The target was the CdiI immunity protein domain-containing protein from Bacillus wiedmannii.

Target sequence: MDKIPPILLTNIDTLDAVFQFLAGTFHQDTFYEDALKELLEETHKEYLQDAIVFLSEFLKNDYSSEEKREYIRYSADGIYFEGLEITPLEWLENIVEILKQTVRVY

Starting nanobody, numbered sequentially along the chain: QVQLVESGGGVVQAGGSLRLSCAASGSIRHILSYAWYRQAPGNVRRLVAAIITPVDKENYEDSVRGRFTISRDNAENTVSLQMNSLKPEDTAIYYCNVIFNHEETGEIEESWGQGTQVTVSS

Folding the sequences together gives this model.
């Protein structure tokens, strides 16, 4: 008896937002550093603030670390995590911190 | 444990320049950002400038834009703040801030320097 993990059943709007952000930003046709630089330099502050919210909600939920890592790999399919020497979960935590530092109000 | 060693503060006349430096050492895997904050007496600590790694995006408080320049040294885990055209309003304690992944756990941590006084006289 295999149930769909709760993250997939109860957070469809959050999961969709996470997927659209990651797949749209870090897709197969871009280099990671170029994609990140473009995001930080060319995206409205309000969108970056929204991303902080839904990415943080995804990271804080009671889903297993394995489920979160699998979804991140699926969504950010242009990222070669083994080459970065970082897990997908650690990587996404760093992305959220980078976004926070970018939008910090003086 | 991570140590931040600040230097470069002092007393300078208005219109002068100072260069602050901060060297980070210890259990650091990746640095995510360097920043300088300042706190004048009776005020809250406020961000002055930040540099976000690895893409080196620079952010500045409006009052210092064009006068202050943040930079980092890739080889030394060091951040600097070049402060030109100093005004009495720039008088404050300046704090180095580093956000990084801990070398062993990968957890995001934040560390602060002890602060260095900058005093700009008329």
């Amino acid at each position: 008896m295999d149930k769909i993990p709760p993250i997939l059943l109860t957070n469809i709007d959050t999961l969709d937002a996470v997927f659209q952000f990651l797949a749209g930003t870090f897709h197969q046709d871009t280099f990671y550093e170029d994609a990140l630089k473009e995001l930080l330099e060319e995206t409205h502050k309000e969108y970056l603030q929204d991303a902080i919210v839904f990415l943080s909600e995804f990271l804080k939920n009671d889903y297993s670390s394995e489920e979160k890592r699998e979804y991140i790999r699926y969504s950010a399919d242009g990222i070669y995590f083994e080459g970065l020497e970082i897990t997908p979960l650690e990587w996404l935590e760093n992305i959220v911190e980078i976004l926070k530092q970018t939008v910090r109000v003086y | 444990q991570v140590q931040l060693v600040e230097s470069g503060g002092g007393v300078v006349q208005a219109g002068g320049s100072l260069r602050l430096s901060c060297a980070a050492s210890g259990s650091i895997r990746h640095i995510l950002s360097y920043a300088w904050y300042r706190q004048a007496p009776g005020n809250v600590r406020r961000l002055v400038a930040a540099i976000i790694t690895p893409v080196d995006k620079e952010n500045y408080e409006d009052s210092v834009r064009g006068r202050f320049t943040i930079s980092r040294d890739n080889a030394e885990n060091t951040v600097s703040l070049q402060m030109n055209s100093l005004k009495p309003e720039d008088t404050a304690i300046y704090y180095c801030n580093v956000i990084f992944n801990h070398e062993e756990t990968g957890e995001i941590e934040e560390s602060w320097g002890q602060g260095t006084q900058v005093t700009v006289s008329s």

Nothing here was measured in an experiment; the structures and the effects on binding are all computational predictions.

The first step combined Ile52Trp and Asn59Asp in the binder's CDR2, and the predicted effect was to reduce binding sharply relative to the starting design. Ile52 had rested against the target's helical residues Ile98 and Gln101, while Asn59 had hydrogen-bonded to the backbone of that glutamine. The variant could not be placed reliably. Tryptophan added bulk and aspartate removed a hydrogen-bond donor, so either could have been responsible.

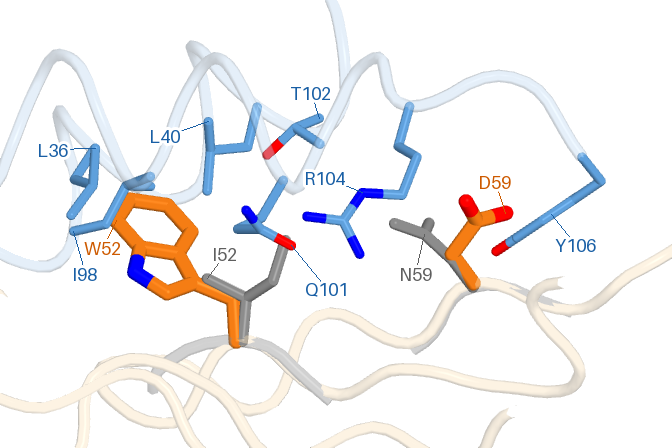
Ile52Trp and Asn59Asp laid onto the earlier pose near target Ile98 and Gln101, with old side chains in gray, new ones in orange and target residues in blue. Here and below, any dashes link polar atoms that lie close in one sampled model; a bond that most other predictions lack is treated as absent in the text.

The next substitution was Leu32Glu, in CDR1, and the computed verdict was strongly destabilizing for binding. The leucine had lain against the target's Asn94 and Glu97, and with glutamate no dependable pose emerged. The site probably needed leucine's nonpolar shape, and a negative charge beside Glu97 may have made matters worse.

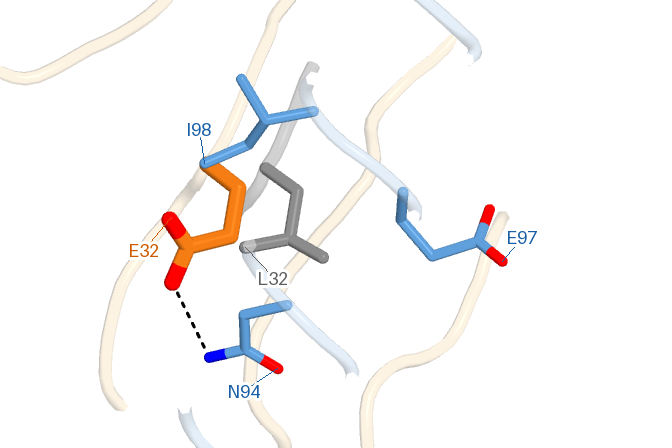
Leu32Glu with target Asn94, Glu97 and Ile98.

For the variant with Ile52Asn and Lys57Trp, both in CDR2, binding was expected to be weaker than that of the current lead, still the starting design. Asn52 only grazed the target's Leu40, Ile98 and Gln101. Trp57 kept the lysine's contacts with target Leu40 and Glu41 and also reached Thr102. The binder's Ser33 gained a hydrogen bond to target Gln101, but its Ile99 lost touch with that residue and its Ile108 with target Glu97. Looser nonpolar packing at position 52 was a plausible cause, though untested alone.

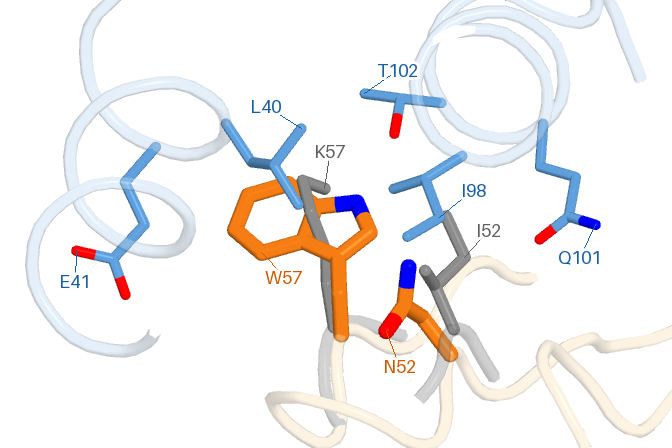
Ile52Asn and Lys57Trp with target Leu40, Glu41, Ile98, Gln101 and Thr102.

With Leu32Phe and Asn59Asp in place, the binder was predicted to underperform the current lead by a wide margin. No trustworthy complex was obtained. The ring may have fitted poorly against target Asn94 and Glu97, or the aspartate may have been unwelcome where asparagine had bonded to the target's backbone.

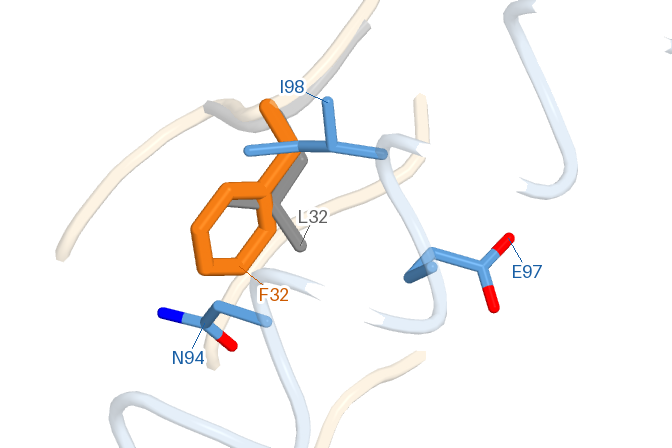
Leu32Phe laid onto the earlier pose, with target Asn94, Glu97 and Ile98.

For the variant with Ile52Leu and Ile99Val, the modelled interface bound worse than the current lead's. Leu52 kept the target's Gln101 but let go of Ile98. Val99, in CDR3, kept the target's Glu97 but no longer reached Gln101. Both substitutions preserved nonpolar character, which suggested that branching and length mattered along this helix too.

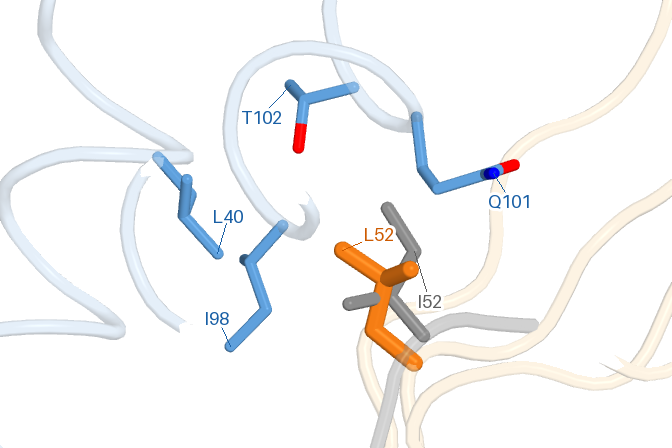
Ile52Leu with target Leu40, Ile98, Gln101 and Thr102.

The following step paired Val55Leu with Lys57Leu, and was predicted to reduce binding greatly. These CDR2 positions had covered another helical stretch of the target, Val55 meeting Leu36 and Lys37, and Lys57 meeting Leu40 and Glu41. The variant found no convincing placement, so simply offering leucines to target leucines was not enough.

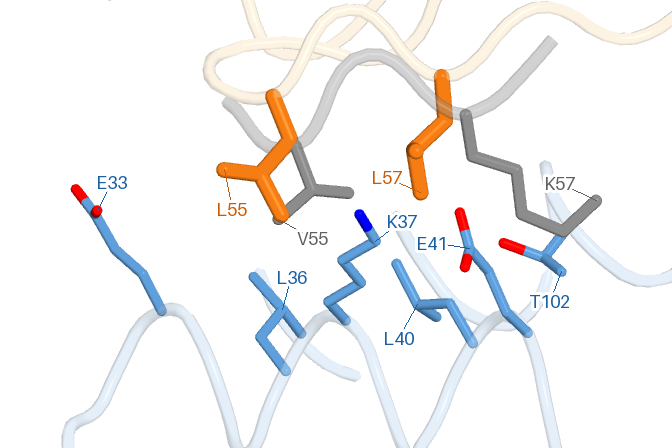
Val55Leu and Lys57Leu with target Leu36, Lys37, Leu40 and Glu41.

Then came Asn101Gln, in CDR3, which was computed to be severely destabilizing for binding. The binder's Asn101 had hydrogen-bonded to the target's Asn94. Glutamine carried the same amide just one carbon farther out, yet the pose became uncertain. That pointed to a site requiring a short side chain with precisely placed bonding atoms.

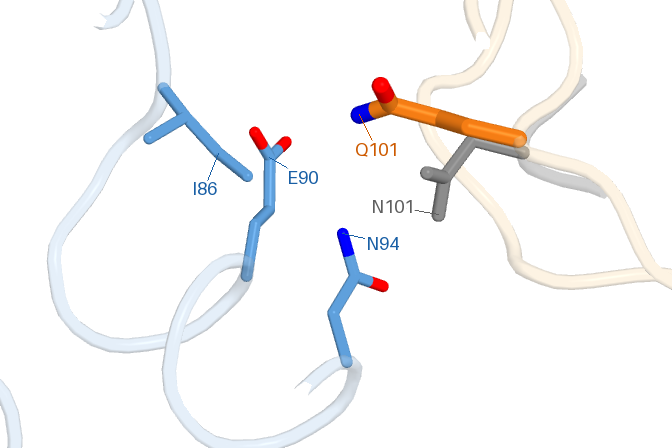
Asn101Gln laid onto the earlier pose, with target Ile86, Glu90 and Asn94.

For Lys57Val, binding was expected to be stronger than the current lead's. Valine retained the lysine's contacts with target Leu40 and Glu41 and added Lys37, while the binder's Val55 picked up target Glu33. The lysine had shown no salt bridge to Glu41, so its charge may have contributed little. A compact, beta-branched side chain seemed to suit this helix surface, though the longer leucine and tryptophan had been tried only alongside other substitutions. This variant became the current lead.

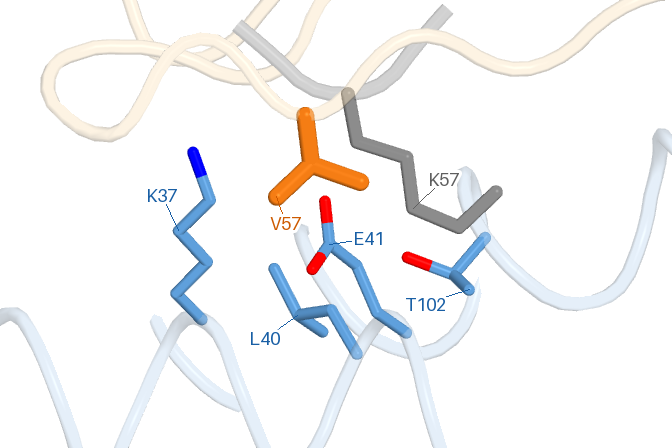
Lys57Val with target Lys37, Leu40, Glu41 and Thr102.

With Asn101Phe added, the binder was predicted to fall far short of the current lead. Phenylalanine could not supply the side-chain hydrogen bond to target Asn94, and no reliable pose was found. Like the glutamine result, this suggested that the position depended on asparagine's short polar reach.

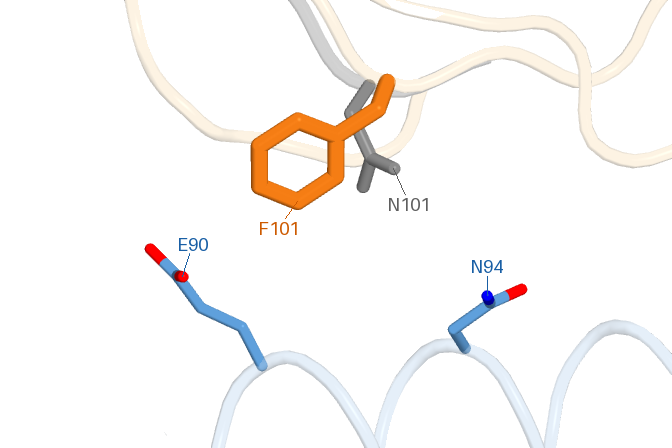
Asn101Phe with target Glu90 and Asn94.

For the variant with Leu32Pro and Asn59Asp, the computed interface bound much worse than the current lead's. The pose shifted. Pro32 kept target Asn94 but lost Glu97. Asn59 had by then been resting against target Val105, whereas Asp59 ended up near the like charge of target Glu41. The binder's Leu47, Val55 and Val57 lost their contacts with target Arg104, Leu36 and Leu40, respectively. There were gains, including a salt bridge from binder Glu110 to target Arg104, but they did not compensate. Repulsion offered one explanation, although proline could also have distorted CDR1.

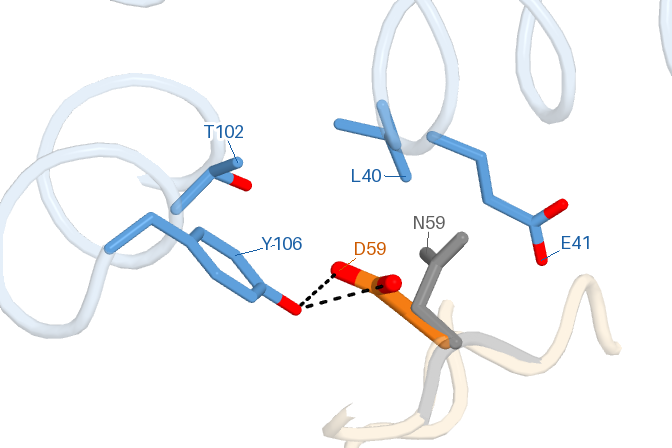
Asn59Asp, with the old binder laid onto the new pose, near target Leu40, Glu41, Thr102 and Tyr106.

What Leu32Trp did to predicted binding was to reduce it drastically. With the large ring replacing leucine beside target Asn94 and Glu97, the binder could not be positioned with any certainty. Together with the glutamate result, this implied that the site was selective for both size and chemistry.

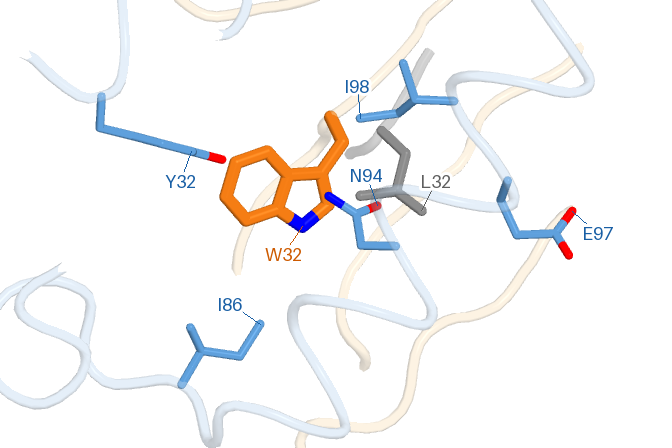
Leu32Trp with target Tyr32, Asn94, Glu97 and Ile98.

The next substitution was Pro54Glu, in CDR2, and the computed verdict was stabilizing for binding. Proline had made no lasting contact with the target. Glutamate hydrogen-bonded to target Tyr32 and lay against both that residue and Leu36, probably using its carboxylate for the bond and its carbon stem for packing. Around target Gln101, the binder gained a hydrogen bond from Ser33 and a contact from Ala50, but lost the contact from Ile99. Binder Leu32 also lost target Glu97. The current lead now carried Pro54Glu and Lys57Val.

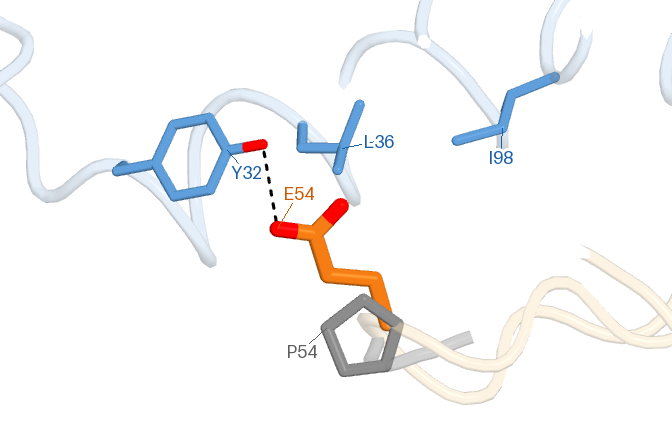
Pro54Glu with target Tyr32, Leu36 and Ile98.

For Glu107Gly, in CDR3, binding was expected to be on par with the current lead's. Neither side chain engaged the target consistently, which probably explained the indifference. The substitution was not kept.

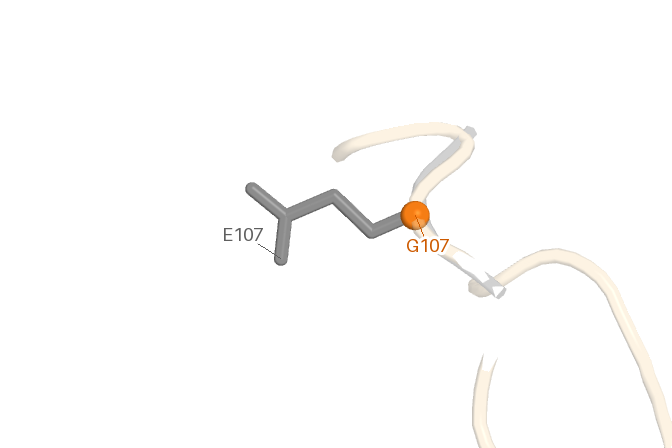
Glu107Gly, with no target residue close enough to be drawn.

With Asn59Thr in place, the binder was predicted to roughly match the current lead. Asparagine had leaned on target Val105, while threonine only brushed Thr102. Asparagine therefore seemed dispensable at this stage, at least when its replacement was small and uncharged. The current lead stayed unchanged.

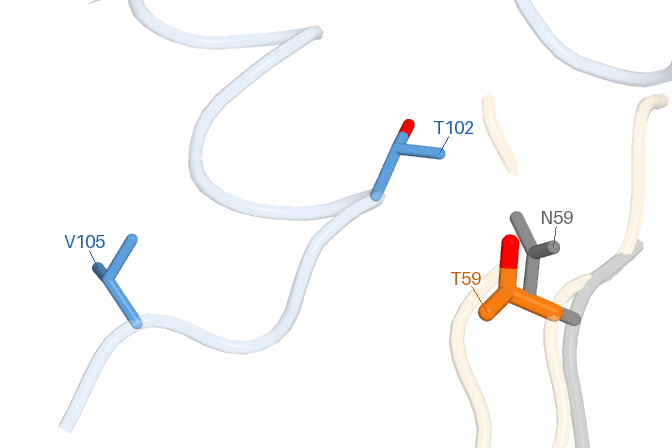
Asn59Thr with target Thr102 and Val105.

For the variant with Leu32Tyr and Ile52Thr, the modelled interface bound far worse than the current lead's. Leu32 had been touching target Asn94, and Ile52 had been nestled among target Leu40, Ile98 and Gln101. No credible pose remained. Extra bulk at position 32 and reduced nonpolar surface at position 52 both fitted earlier results, but their effects could not be separated.

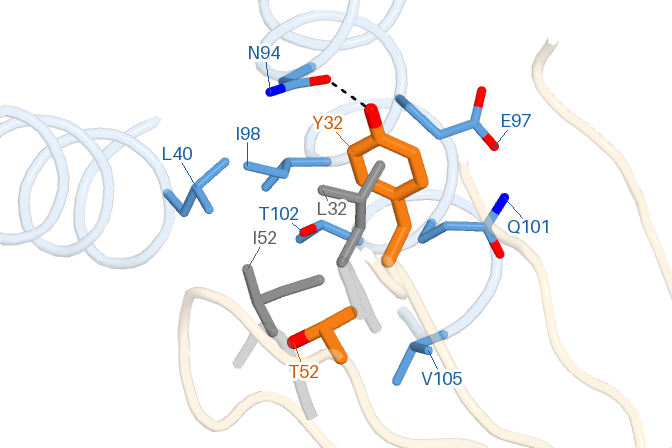
Leu32Tyr and Ile52Thr with target Leu40, Asn94, Glu97, Ile98 and Gln101.

The next step joined His30Arg in CDR1 with Ile108Pro in CDR3, and was predicted to improve binding over the current lead. Histidine had made no persistent contact, whereas arginine lightly touched the target's loop residues Glu85 and Ile86, along with Asn94. Proline sat against target Glu93 and Glu97 just as isoleucine had, and binder Ile99 regained target Gln101. Arginine may have suited the acidic surroundings, and proline may have stiffened CDR3, but the contacts did not settle which helped. Both were carried forward.

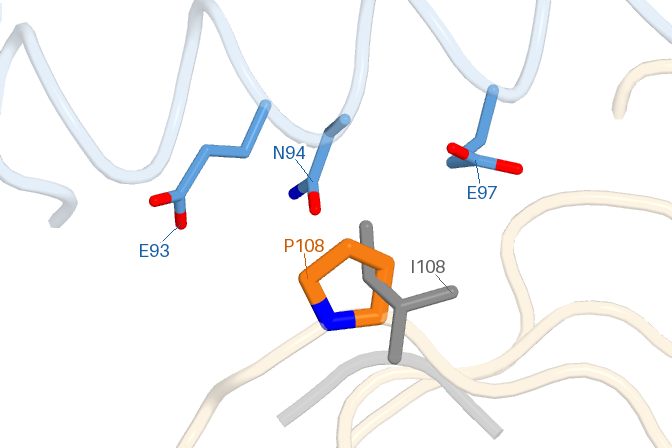
Ile108Pro with target Glu93, Asn94 and Glu97.

That variant, carrying His30Arg, Pro54Glu, Lys57Val and Ile108Pro, was the best design overall. It was predicted to bind far better than the starting nanobody, and its interface was modelled with confidence.

Final sequence: QVQLVESGGGVVQAGGSLRLSCAASGSIRRILSYAWYRQAPGNVRRLVAAIITEVDVENYEDSVRGRFTISRDNAENTVSLQMNSLKPEDTAIYYCNVIFNHEETGEPEESWGQGTQVTVSS

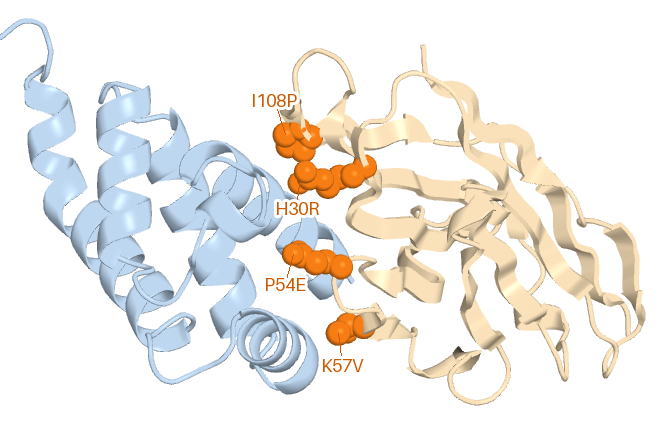
The whole final complex, with the target in pale blue, the binder in pale orange and the side chains that differ from the start as orange spheres.

Taken together, the predictions favored a binder closely fitted to two helical stretches of the target. Along the stretch from Tyr32 to Glu41, they favored glutamate at binder position 54 to hydrogen-bond with target Tyr32, and compact valines at positions 55 and 57 to cover target Leu36 and Leu40. Isoleucine at binder position 52 spanned the two stretches, touching target Leu40 and Ile98.

Along the stretch from Glu93 to Thr102, the target's Asn94 was best served by leucine at binder position 32 and a hydrogen-bonding asparagine at position 101. The target's Gln101 took hydrogen bonds from binder Ser33, Tyr37 and Asn97, with nonpolar support from Ala50 and Ile99. Proline at binder position 108, favored together with arginine at 30, covered target Glu93 and Glu97.

The predictions argued against acidic or bulky residues at binder position 32, and against longer or aromatic ones at 101. More tentatively, since these were tested only in pairs, they disfavored replacing the binder's Ile52 or putting aspartate at position 59, near the target's Glu41.